User: The site on this bacterial protein, MAFB alternative, mixes arginine, lysine and histidine with aromatic and aliphatic side chains. How can a nanobody accommodate the charges while covering the greasy parts?

Target: MSQVIEDMAETCIKAADVTKDVASGMAASAVQAAQWRRHLASQEIAGGHALSKHAGEFVGVGITTREQFARHVERIMTNASAFRELRNGRSAFWDDATGTVVIRNPSAVHGGTAFRPTTGRAYFEGLR

Starting nanobody: EVQLVESGGGLVQAGGSLRLSCVASGIDIEDEDLAWYRQPPGNERDWVATIQGERTYYADSVKGRFTVSRDNAKNTLYLQMNSLEPEDTATYYCWDMLDDIWGQGTLVTVSS

This is the structural model for those sequences.
Amino acid sequence: MSQVIEDMAETCIKAADVTKDVASGMAASAVQAAQWRRHLASQEIAGGHALSKHAGEFVGVGITTREQFARHVERIMTNASAFRELRNGRSAFWDDATGTVVIRNPSAVHGGTAFRPTTGRAYFEGLR
Amino acid sequence: EVQLVESGGGLVQAGGSLRLSCVASGIDIEDEDLAWYRQPPGNERDWVATIQGERTYYADSVKGRFTVSRDNAKNTLYLQMNSLEPEDTATYYCWDMLDDIWGQGTLVTVSS
């Protein structure tokens, strides 16, 4: 009786440990997948015409190259000051530090855009 | 394909009025944030007005003289320009901010 109970308890502990390890691995994989998706989205947006269309806006915050712009977009999507889901499959990410909005649209040719609106954060707060 | 086509530009005397139109296709302007910009000859593109939902915003240089509006049924953005000054001479562009699409522009020349 005692030995059987101890064996069952050890088996339960091992099963719980394996379940925890699988959950931890799945959580780490989910974090890495989300990070990779943001990286790819930032490359997609930087691969379009957003920087050239908005070059004057970004030179003031030290962004002049496609690589700098891609990193800027990725940083904002990773650690936005504010985030909103929008109509028509779009979403928006706001960065207080630079006054940048990132508009993500997976259906768009270049996956979205980014710019520094003249009206600042008020523009972001009015997004629908 | 999303397209914006501006029209209504032309030559007008100082103090006159003009209405610009921007017809959109491929999108419903009701869902978009839209703006007017202008580029004076030899200069950079300047912000004029923005319409976002029911809210409108204007550059200080045009407040009280210009009015941005839209007609969702016609899928058209408008810029009513009154009390025009020679300094308003520019190519005027409409911009769909969410798709980052610009029209080709329409030239407004204000003569003294």

Model: It has to balance polar pairing against packing. Every structure and binding effect here is a model prediction, not an experimental finding. Numbering is sequential along each chain, without an antibody scheme.

User: Binder Y57 in CDR2 rests on target T119, and D99 in CDR3 forms a salt bridge with target R90. Does predicted binding rise after Y57W and D99N?

Model: Yes, it rises, and this variant becomes the current lead. W57 reaches target A122 as well as T119, N99 hydrogen-bonds to R90, and binder Y37 gains a hydrogen bond to target T118. The larger ring may cover more surface, though neither mutation is tested alone.

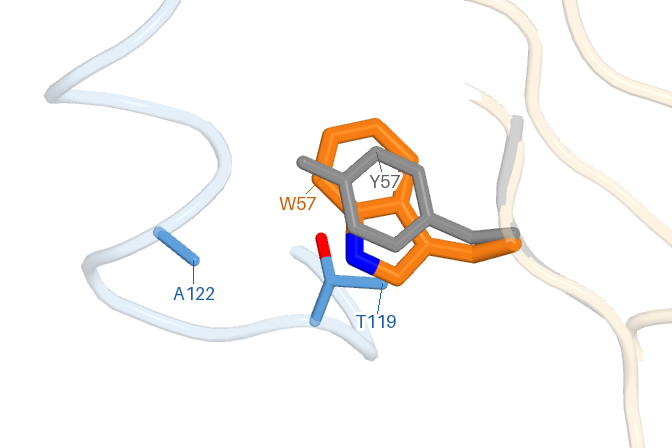
Y57W beside target T119 and A122, with the old side chain gray, the new one orange and target residues blue. In every panel, a dashed line is a polar contact in that particular model; the text follows the consensus of the predictions, so the two can differ.

User: Binder D33 in CDR1 hydrogen-bonds to and lies against target Y123, while L98 in CDR3 contacts target R90 and I103. Is modelled binding lower or higher after D33G and L98I?

Model: Much lower, with no reliable pose. Glycine removes a polar side chain and isoleucine branches nearer the backbone; either could spoil the fit.

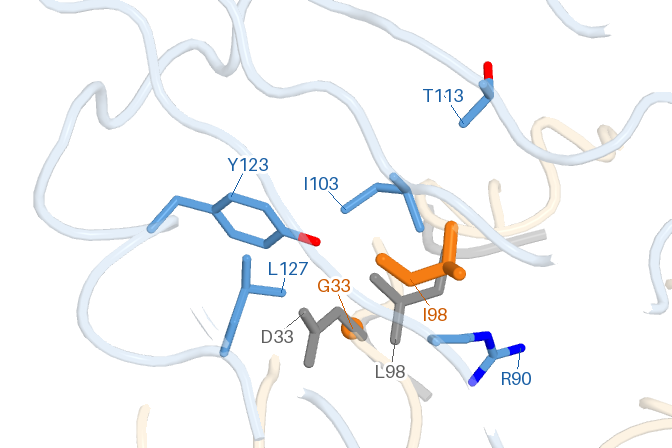
L98I and D33G overlaid on the earlier pose, near target R90, I103 and Y123.

User: Binder I29 has no steady contact, Q52 hydrogen-bonds to the target Y123 backbone, W57 covers T119 and A122, and M97 touches F115 and Y123. Do I29V, Q52N, W57Y and M97H weaken predicted binding?

Model: Yes, greatly, and the model cannot place the binder with confidence. Shorter or smaller side chains may fall short of their partners, but the cause cannot be isolated.

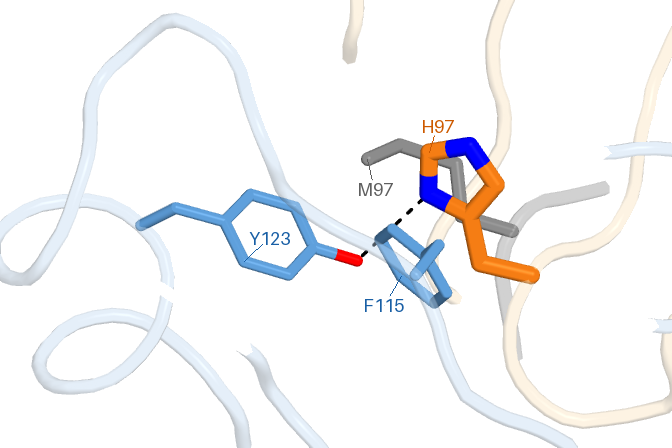
M97H beside target F115 and Y123.

User: Binder E32 in CDR1 pairs with target R90, where L98 also sits. Compared with the current lead, do E32Y and L98D improve predicted binding?

Model: No, it declines sharply, leaving no trustworthy pose. A carboxylate beside target I103 is a plausible cost, as is the bulk of tyrosine.

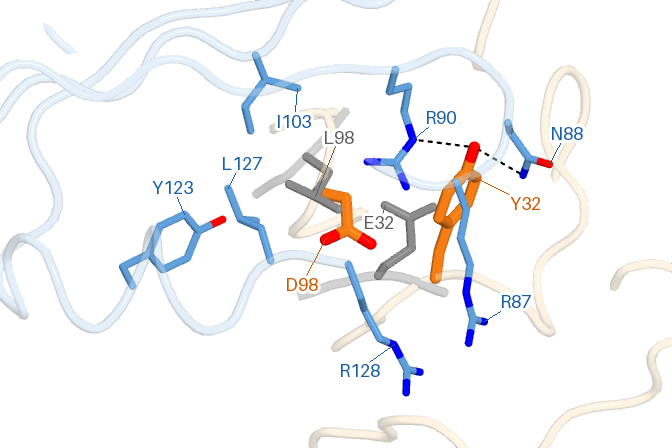
L98D and E32Y near target R87, R90 and I103.

User: In CDR2, binder R55 hydrogen-bonds to the target A122 backbone, and T56 has no steady partner. Would R55T and T56L disrupt modelled binding?

Model: No, they enhance it, and both carry forward. Neither new residue makes steady contact, but the pose shifts. Binder D33 gains a salt bridge to target R128 and Y37 meets H54, while D31 and E32 lose theirs to R87 and R90. Removing a positive charge near a basic site may help, though the contacts do not settle it.

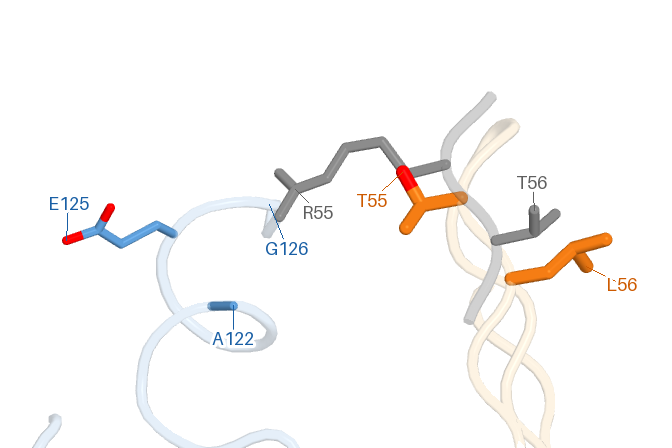
R55T and T56L near target A122, E125 and G126.

User: Binder D28 and E32 now lack steady contacts, G53 in CDR2 grazes target R128, and M97 lies against F115 and Y123. Does predicted binding rise after D28T, E32D, G53L and M97Q?

Model: Yes, it rises, making this the current lead. L53 packs against target R128, D32 brushes it, Q97 keeps Y123, and T28 stays clear. Binder W95 gains target T113, while D33 leaves Y123. Leucine against the arginine's hydrocarbon stem could explain the gain, but the credit belongs to the set.

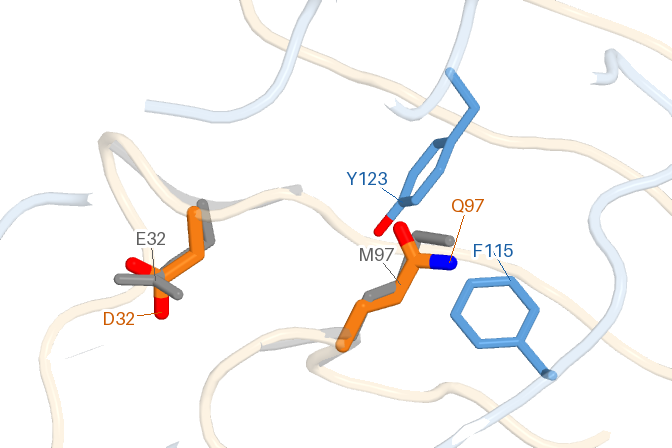
M97Q and E32D, with target F115 and Y123.

User: In CDR3, binder W95 covers target H54, T113 and F115. L98 now nestles against L86, R90 and I103, its backbone hydrogen-bonded to N105. Is expected binding lower or higher after W95F and L98K?

Model: Far lower, and the pose is uncertain. Phenylalanine offers less surface, and lysine would put a positive charge beside R90.

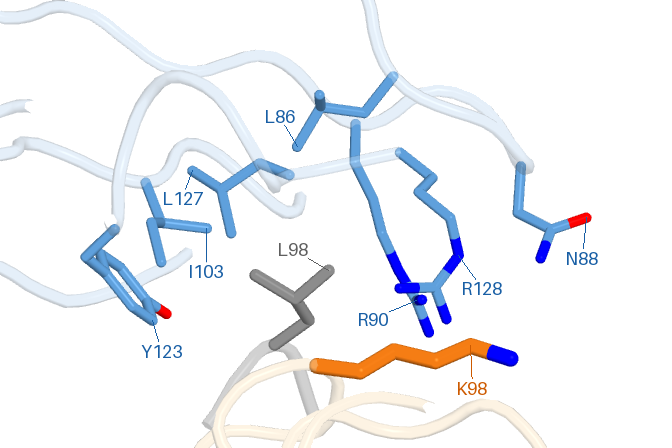
L98K overlaid on the earlier pose, near target L86, R90 and I103.

User: The backbone of binder D31 hydrogen-bonds to target R128, and N99 bonds to R90. Do D31E and N99K weaken predicted binding?

Model: Yes, severely. E31 keeps its backbone bond and adds a salt bridge to target R87, but K99 finds no steady partner and binder L98 loses target I103. Repulsion between lysine and R90 may outweigh the new pairing.

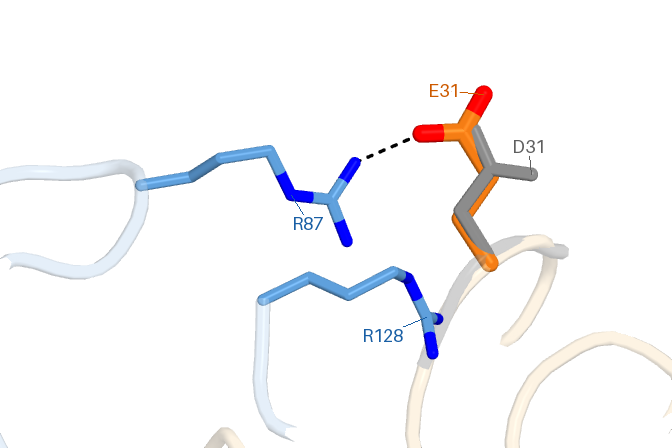
D31E with target R87 and R128.

User: Binder D32 only skims target R128, and L98 sits against L86, R90 and I103. Do D32L and L98F improve on the current lead's predicted binding?

Model: No, it declines steeply. L32 grazes target R87, and F98 lies against R87, N88 and R90, away from L86 and I103. Binder N99 also loses its bond to R90. The ring may not fit where leucine does.

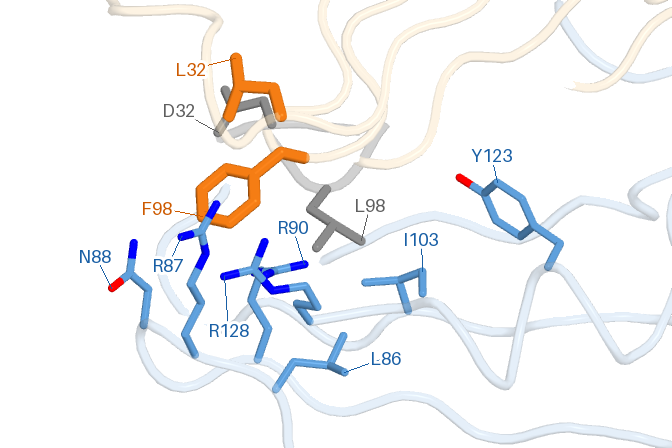
L98F and D32L near target L86, R87, N88, R90 and I103.

User: Binder L53 leans on target R128, while D100 in CDR3 hydrogen-bonds to H49 and touches T113. Would L53F and D100Q disrupt modelled binding?

Model: Yes, heavily, with no dependable pose. Glutamine is longer and uncharged, so it may suit H49 less well; the new ring could also contribute.

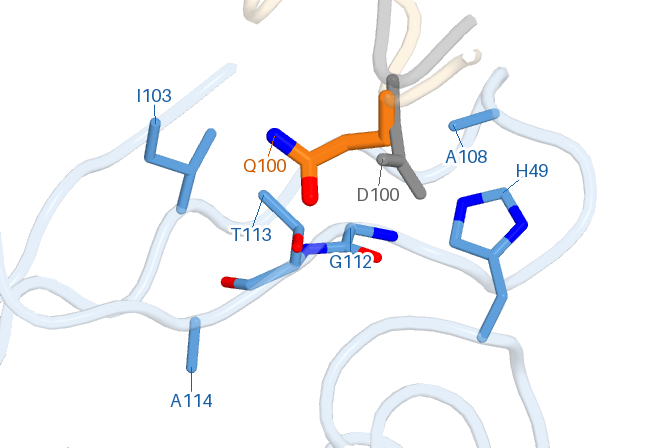
D100Q overlaid on the earlier pose, near target H49 and T113.

User: Binder N99 bonds to target R90, and D100 to H49. Does predicted binding rise after N99R and D100N?

Model: No, it falls a long way, and no convincing pose emerges. The pair adds a positive charge and removes a negative one, which probably suits this basic patch poorly.

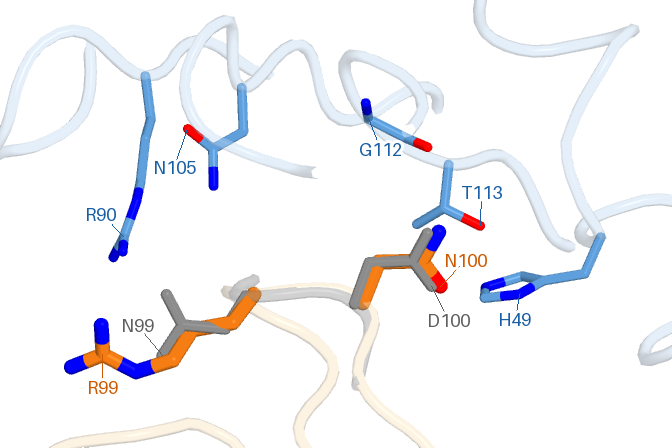
N99R and D100N overlaid on the earlier pose, near target H49, R90 and T113.

User: Binder L53 rests on target R128, and W57 spans T119, A122 and Y123. Is computed binding lower or higher after L53D and W57D?

Model: Much lower. D53 keeps its contact with R128 and adds a salt bridge, but D57 reaches only T119. The charge pair apparently cannot replace the lost nonpolar cover.

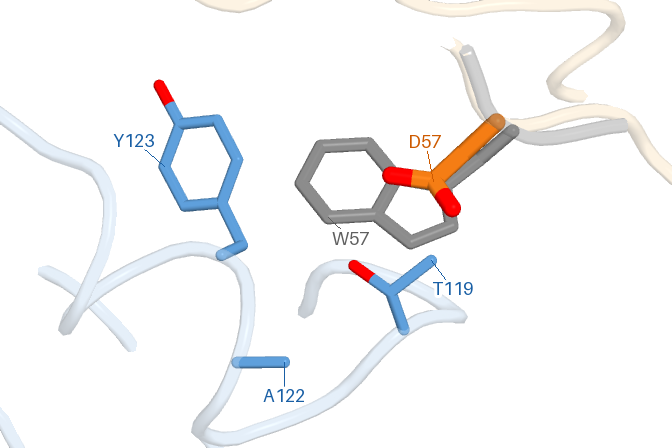
W57D with target T119, A122 and Y123.

User: With binder L53 on target R128 and N99 on R90, do the reversions L53G and N99D weaken predicted binding?

Model: Yes, substantially. G53 scarcely reaches R128, while D99 forms a salt bridge with R90 and a hydrogen bond to target N105. Binder D32 also pairs with R90. Lost leucine packing or the cost of stripping water from charges may be responsible.

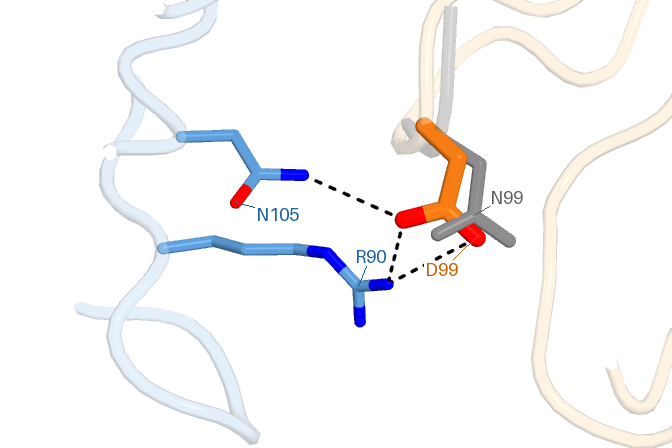
N99D with target R90 and N105.

User: Binder D33 and L53 engage target R128, Q52 bonds to the Y123 backbone, and N99 to R90. Do D33A, Q52P, L53A and N99P improve predicted binding over the current lead?

Model: No, it declines drastically, without a credible pose. The mutations remove polar groups and packing, and the prolines may distort the loops.

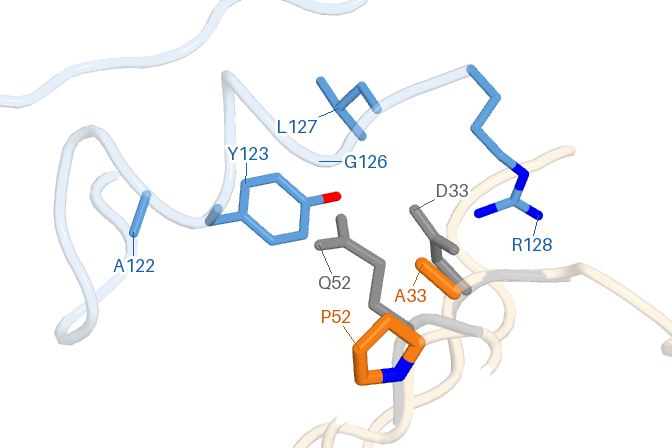
Q52P and D33A overlaid on the earlier pose, near target Y123, G126 and R128.

User: Binder D33 and L53 meet target R128, L98 meets L86, R90 and I103, and D100 meets H49. Would D33S, L53Y, L98I and D100T disrupt expected binding?

Model: Yes, profoundly, and the binder's placement is unresolved. Losing acids and reshaping both leucines could each matter.

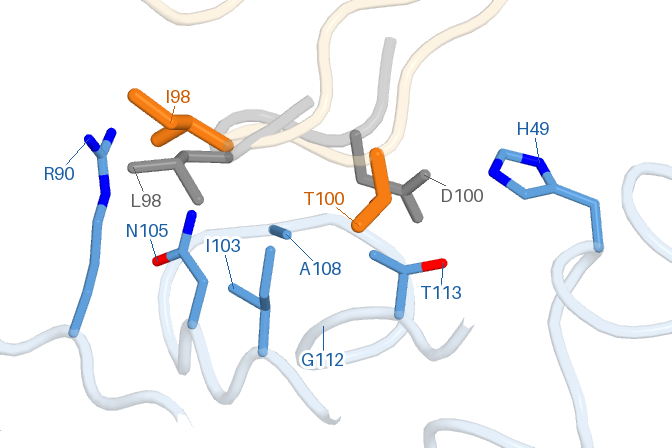
L98I and D100T overlaid on the earlier pose, near target H49, R90, I103 and T113.

User: Binder D32 brushes target R128, and L98 contacts L86, R90 and I103. Does predicted binding rise after D32W and L98V?

Model: No, it falls sharply. W32 just grazes target R87, V98 keeps only R90, and binder D33 and N99 lose their links to R128 and R90. Valine seems too short, though tryptophan may also disturb the fit.

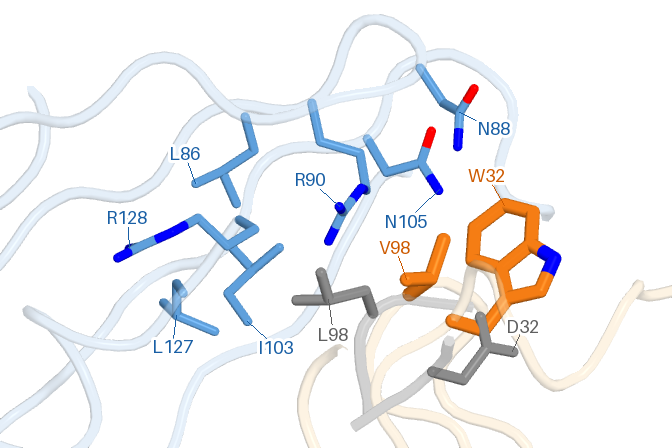
L98V and D32W near target L86, R90, I103 and R128.

User: Binder L53 packs against target R128, and D100 bonds to H49. Is modelled binding lower or higher after L53I and D100Q?

Model: Far lower, with no secure pose. D100Q recurs alongside a milder change, which casts suspicion on it, although every replacement of L53 also accompanies a loss.

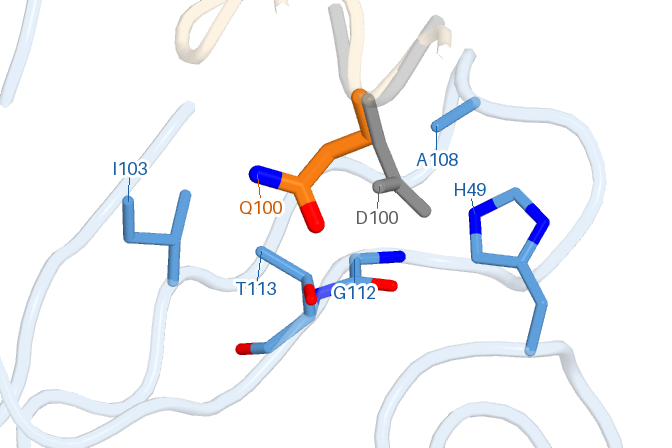
D100Q overlaid on the earlier pose, near target H49, G112 and T113.

User: Which design is best overall, and what does this target want?

Model: The best carries D28T, E32D, G53L, R55T, T56L, Y57W, M97Q and D99N. Its predicted binding is far better than the start's, with a confidently modelled interface.

Final nanobody: EVQLVESGGGLVQAGGSLRLSCVASGITIEDDDLAWYRQPPGNERDWVATIQLETLWYADSVKGRFTVSRDNAKNTLYLQMNSLEPEDTATYYCWDQLNDIWGQGTLVTVSS

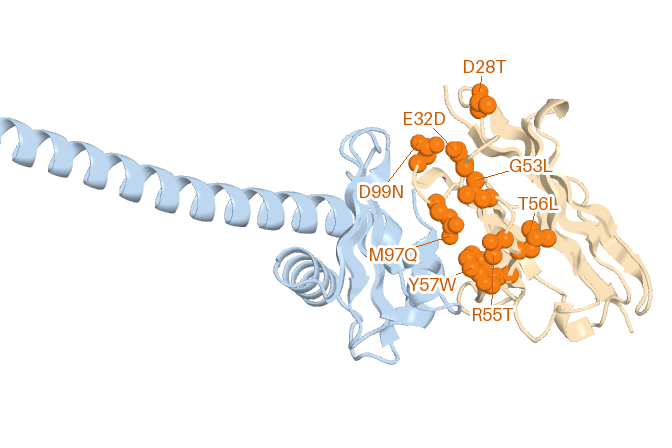
The final complex, with the target pale blue, the binder pale orange and side chains that differ from the start as orange spheres.

The predictions favor close packing bordered by polar contacts. The binder offers leucine at 98 to target L86, R90 and I103, and leucine at 53 to R128. Broad rings cover the rest: W57 on target T119, A122 and Y123, and W95 on H54, T113 and F115, supported by framework Y37, W47 and W102. Short acids suit binder 33 and 100, facing target R128 and H49, while neutral amides at 52, 97 and 99 meet Y123 and R90.

Since mutations always come in groups, these preferences are inferences. The predictions argue against positive charges at binder 98 or 99, reshaping either interface leucine, shrinking W57 or W95, removing the acids at 33 and 100, and trading packing for extra salt bridges.